A nanobody against an HPr family phosphocarrier protein

The target, an HPr family phosphocarrier protein from a Eubacteriaceae bacterium: MIQQKTRVGVEGGLHGKVASALVELASKCKSEIHIQKEHATINAKSIIGVMILNVKEGDEVLVQIDGIDEAKAMSSILSLLSGEDEVN

The starting nanobody, numbered sequentially along its chain: QVQLVESGGGLVQAGGSLRLSCAVSGRTSNIVYLGWFRQAPGKEREFVATIIEIFDELLYADSVKGRFTISRDTAKNMVFLQMNSLKIEDTALYYCAVEVSPKKSDSVSLSYYAYWGQGTQVTVSS

All structures and binding outcomes here were computed, and none was measured.

The first trial changed binder valine 108 to aspartate and serine 111 to valine, and the variant came out ahead of the starting design in the prediction. Neither new CDR3 side chain held a contact with the target, and Ser111 had only grazed target Ser27. Binder Ile52 and Ala114 also lost their hold on target Ile52 and Ile48, respectively, so the contacts did not explain the gain. The variant became the reference, the best design so far and the basis for the next trial.

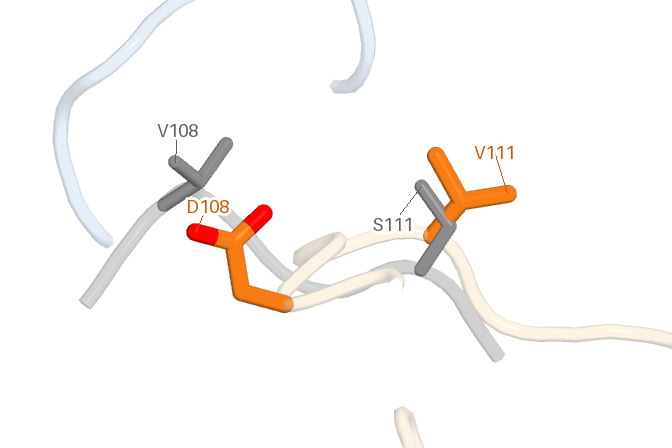
Valine 108 to aspartate and serine 111 to valine, with the old binder laid onto the new pose and no target residue in range; close-ups show old side chains in gray, new ones in orange and target residues in blue. These views use one predicted model apiece and draw its polar contacts as dashes; the text follows the consensus of the predictions, so the two can differ.

The second trial, leucine 110 to aspartate in CDR3, outperformed the reference in silico. The leucine had rested against target Lys45, whereas the aspartate only brushed it, and framework Arg45 of the binder gained contact with target Met51. A carboxylate may have suited the lysine's positive surroundings better than a hydrocarbon did, although no salt bridge appeared. The mutation was kept.

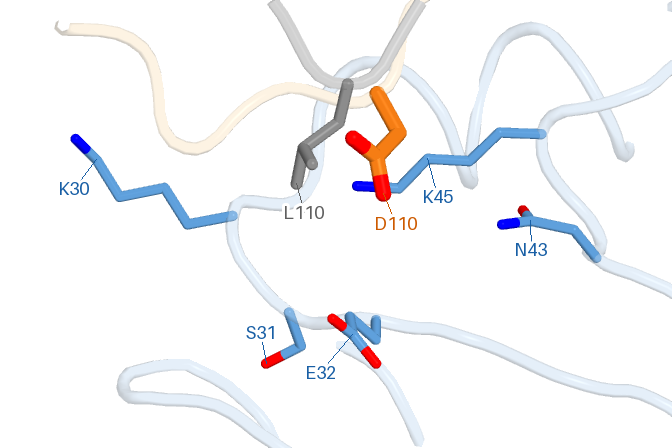
Leucine 110 to aspartate, with target Lys30, Ser31, Glu32, Asn43 and Lys45.

In the third trial, binder tyrosine 33 to isoleucine and aspartate 108 to phenylalanine together scored far below the reference. The variant could not be placed reliably on the target. Tyr33, in CDR1, had covered target Ile48, Gly49 and Ile52, while Asp108 had made no lasting contact. Losing the broad ring was the likelier cause, but the mutations were not separated. Both were dropped.

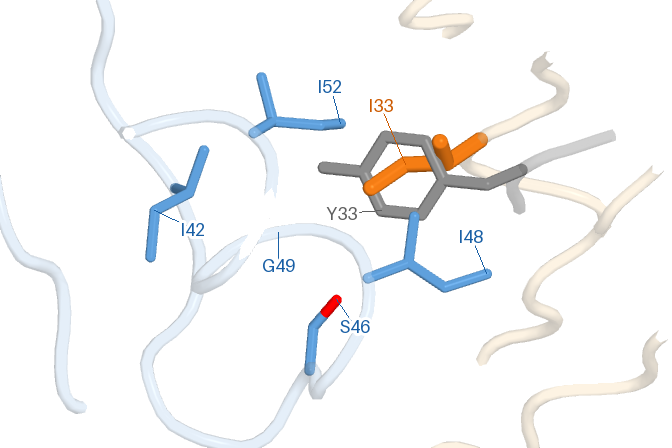
Tyrosine 33 to isoleucine, with target Ile42, Ser46, Ile48, Gly49 and Ile52.

With proline 102 to threonine, the fourth trial gave a design predicted to bind more tightly. Neither residue engaged the target, but further along CDR3, Asp108 now met target Lys30, and Ser109 met target Glu32 and Lys45. Removing proline's backbone constraint may have let the loop settle differently. This design became the reference.

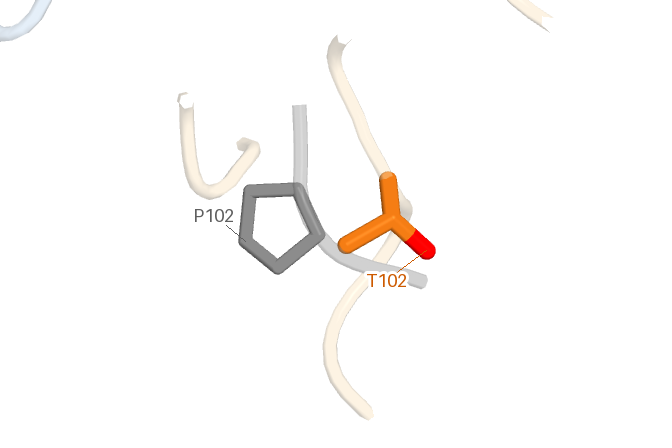
Proline 102 to threonine, with no target residue near enough to draw.

The fifth trial changed tyrosine 112 to serine in CDR3 and fell far behind in the prediction. The tyrosine had lain across target Asn43, Lys45 and Ser46, which the short serine scarcely reached. Binder Glu99 also lost its hydrogen bond to the backbone of target Ile47, and binder Glu44 left target His15. The ring seemed both to cover this patch and to steady the wider interface, and it was retained.

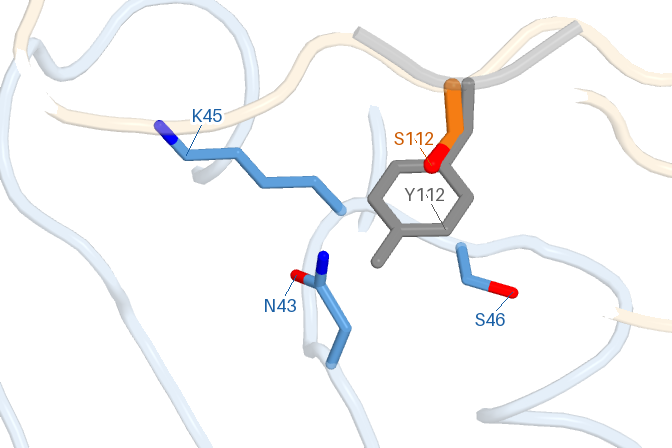
Tyrosine 112 to serine, with target Asn43, Lys45 and Ser46.

The sixth trial combined binder isoleucine 52 to aspartate, valine 100 to arginine and serine 109 to threonine, and scored above the reference. Positions 52 in CDR2 and 100 in CDR3 stayed clear of the target. Thr109 only skimmed target Lys30 and Lys45, where serine had pressed against Glu32 and Lys45, and Asp108 lost its contact with Lys30. Meanwhile binder Leu59 settled against target Ile52, a hydrophobic pairing that may have helped. No single mutation could be credited, and all three were carried forward.

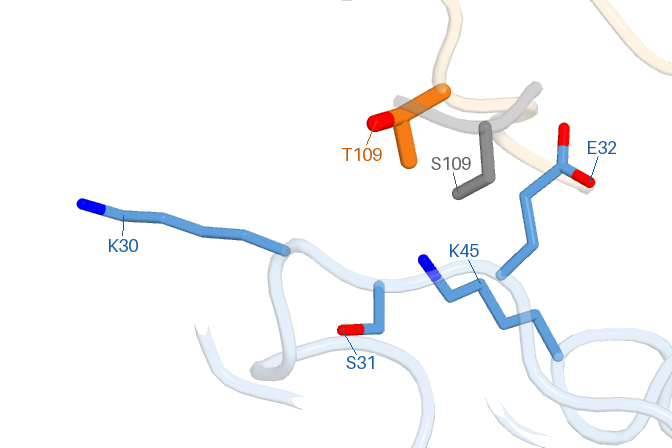
Serine 109 to threonine, with target Lys30, Ser31, Glu32 and Lys45.

Aspartate 56 to glycine in CDR2 and tyrosine 113 to threonine in CDR3, the seventh trial, came out level in the prediction. Neither position engaged the target before or after, which probably explained the tolerance. Binder Glu44 gained contact with target Gly16 to no evident benefit, and the reference stood.

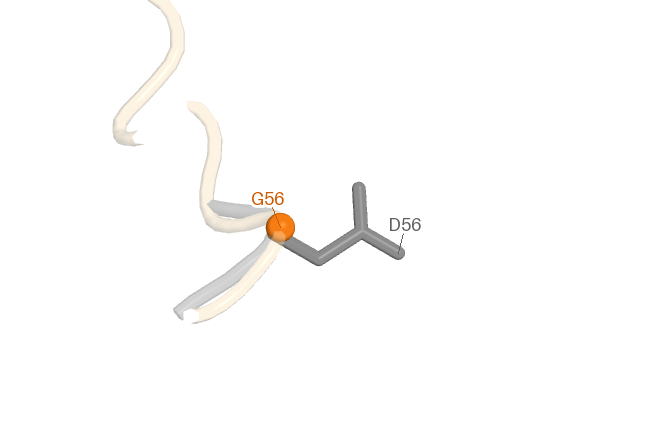
Aspartate 56 to glycine, with no target residue near enough to draw.

The eighth trial changed glutamate 99 to glutamine, aspartate 108 to arginine and tyrosine 112 to histidine, all in CDR3, and underperformed badly in silico. No dependable binding arrangement emerged. Glu99 had leaned on target Ile48 and hydrogen-bonded to Ser46 and the backbone of Ile47. Tyr112 had by now added a hydrogen bond to target Asn43, while Asp108 had merely grazed Glu32. Neutralizing the carboxylate at 99 and shrinking the ring at 112 could each have been costly. None of the mutations was kept.

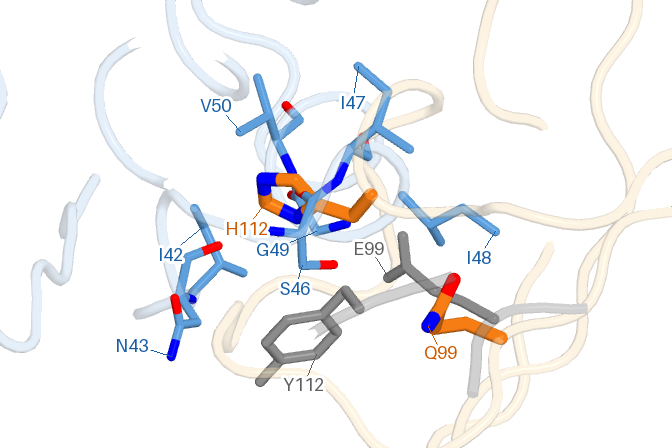
Glutamate 99 to glutamine and tyrosine 112 to histidine, laid onto the earlier pose, with target residues including Asn43, Ser46, Ile47 and Ile48.

In the ninth trial, leucine 34 to isoleucine in CDR1 and serine 101 to alanine in CDR3 scored about even with the reference. Both were conservative changes at positions with no persistent target contact, and they were not carried forward.

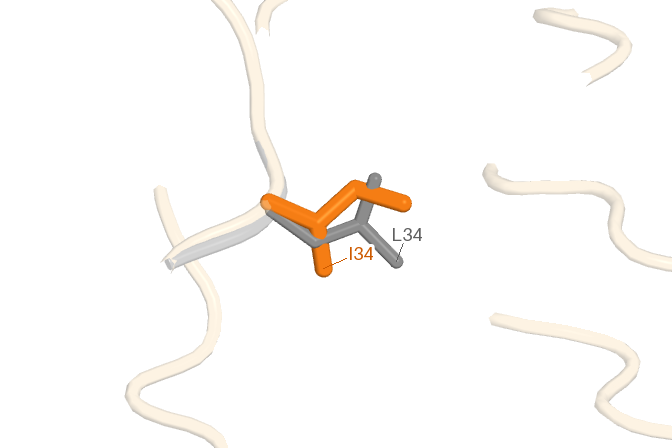
Leucine 34 to isoleucine, with no target residue near enough to draw.

The tenth trial, serine 29 to leucine in CDR1, left predicted binding essentially unchanged. Like the serine, the leucine found no partner on the target, though binder Glu44 again picked up target Gly16. The reference remained.

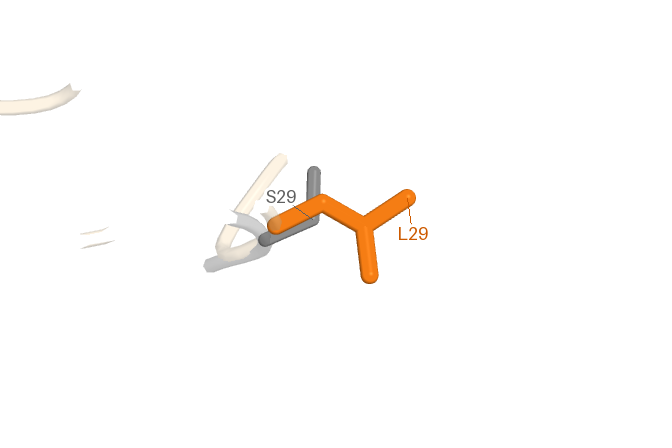
Serine 29 to leucine, with no target residue near enough to draw.

Threonine 50 to leucine and leucine 59 to tyrosine, both in CDR2, made up the eleventh trial and were predicted to bind much more weakly. Both original residues had rested on target Ile52. Leu50 kept that contact and reached Ile48 too, but Tyr59 lost its hold. Binder Thr109 met target Ser31, and Tyr112 lost its hydrogen bond to Asn43. The added bulk may have nudged the binder out of register, and the pair was discarded.

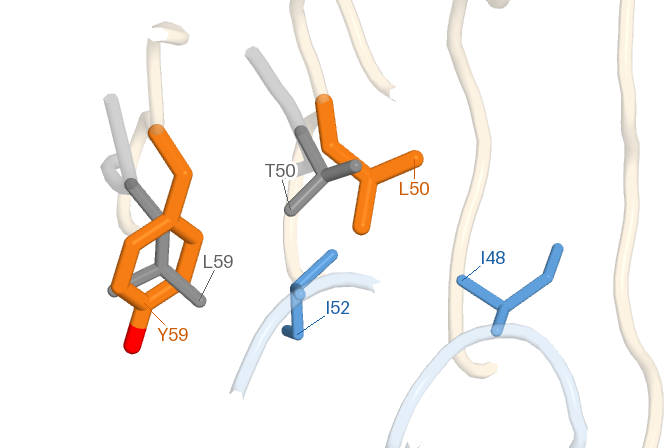
Threonine 50 to leucine and leucine 59 to tyrosine, with target Ile48 and Ile52.

The twelfth trial changed binder tyrosine 33 to arginine and came out far behind in the prediction. Arginine still met target Ile48 and Ile52, but not Gly49. Binder Leu59 left target Ile52, and the hydrogen bonds from Glu99 to Ile47 and from Tyr112 to Asn43 disappeared. A flexible, charged chain was apparently a poor substitute for a flat ring on this nonpolar surface. Tyr33 stayed.

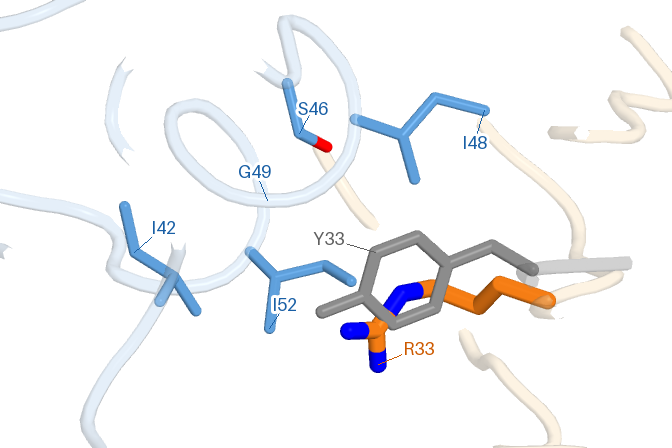
Tyrosine 33 to arginine, with target Ile42, Ser46, Ile48, Gly49 and Ile52.

The thirteenth trial, binder leucine 59 to lysine, aspartate 110 to serine and tyrosine 112 to valine, scored far below the reference. Lys59 still touched target Ile52, and new hydrogen bonds joined Ser110 to target Glu32 and Thr109 to the backbone of target Lys30. Val112, however, kept Lys45 and Ser46 while losing Asn43. Binder Glu99 lost target Ile47 and Ile48, and Glu44 shifted from His15 to Gly16. The new peripheral bonds apparently could not offset the central losses, and the variant was set aside.

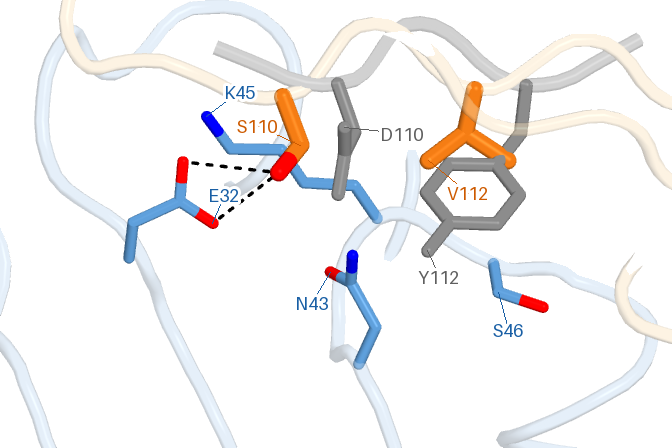
Tyrosine 112 to valine and aspartate 110 to serine, with target Glu32, Asn43, Lys45 and Ser46.

Binder threonine 50 to aspartate, the fourteenth trial, underperformed by a wide margin in silico. The contact with target Ile52 persisted, so the likely cost was chemical: a carboxylate beside an isoleucine gives up water without gaining a polar partner. The threonine was retained.

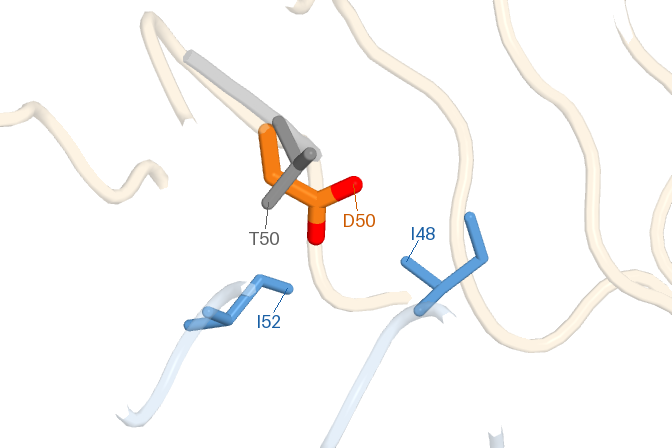
Threonine 50 to aspartate, with target Ile48 and Ile52.

In the fifteenth trial, isoleucine 54 to arginine in CDR2 performed on a par with the reference in silico. Neither side chain engaged the target, so the new charge probably remained in solvent. It was not adopted.

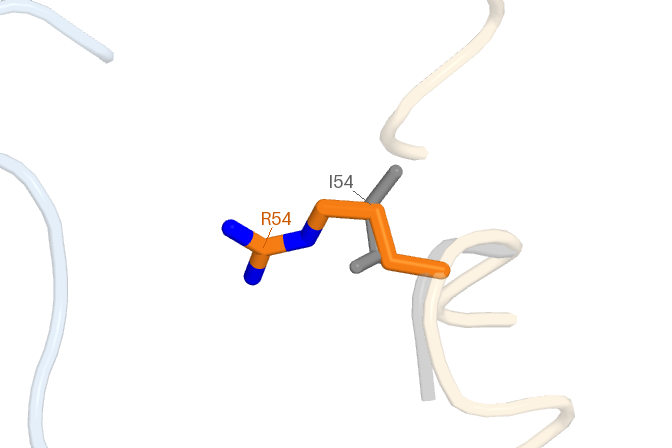
Isoleucine 54 to arginine, with no target residue near enough to draw.

The sixteenth trial changed binder glutamate 99 to asparagine and tyrosine 112 to alanine, and fell far behind in the prediction. The modelled complex was too uncertain to interpret. Asparagine may have lacked the reach and charge to hold target Ser46 and Ile47, and alanine had no ring to span Asn43, Lys45 and Ser46. Their separate costs remained unknown, and both were dropped.

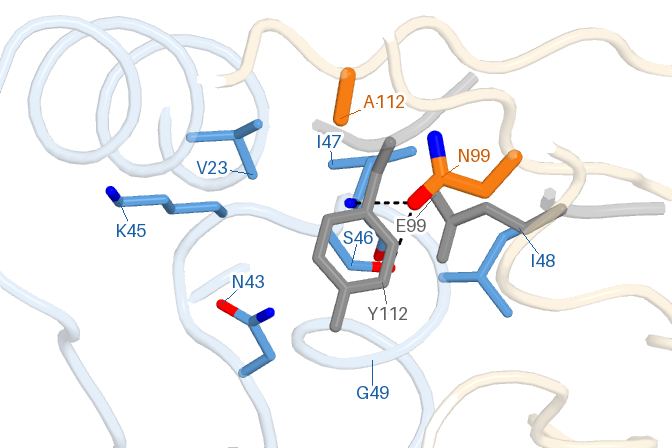
Glutamate 99 to asparagine and tyrosine 112 to alanine, with target residues including Asn43, Lys45, Ser46, Ile47 and Ile48.

The best design overall came from the sixth trial and carried Asp52, Arg100, Thr102, Asp108, Thr109, Asp110 and Val111. It scored far above the start, with an interface predicted at moderate confidence.

Its sequence was: QVQLVESGGGLVQAGGSLRLSCAVSGRTSNIVYLGWFRQAPGKEREFVATIDEIFDELLYADSVKGRFTISRDTAKNMVFLQMNSLKIEDTALYYCAVERSTKKSDSDTDVYYAYWGQGTQVTVSS

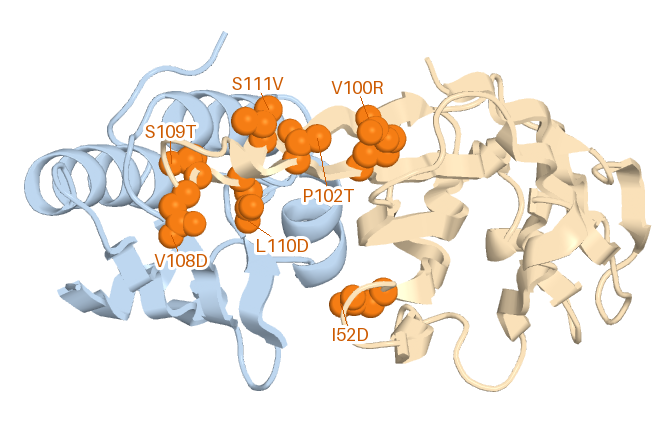
The whole final complex, with the target in pale blue, the binder in pale orange and side chains that differ from the start as orange spheres.

The predictions favored an uncharged cover for the target's helical patch of Ile48, Gly49, Met51 and Ile52. This came from the aromatic ring of binder Tyr33, the compact Thr50, and Leu59, supported by framework Phe37, Phe47 and Trp116, which were never varied. On the polar side, they favored a large ring at binder position 112, with tyrosine spanning target Asn43, Lys45 and Ser46. They also favored keeping Glu99 hydrogen-bonded to target Ser46 and the Ile47 backbone, although it was never mutated alone.

The gains came from mutations around this core, including aspartate in place of leucine near target Lys45 and threonine in place of proline in CDR3, while several positions away from the target tolerated change. The predictions argued against charge at binder positions 33 and 50, a smaller side chain at 112, and added bulk at 50 and 59 together.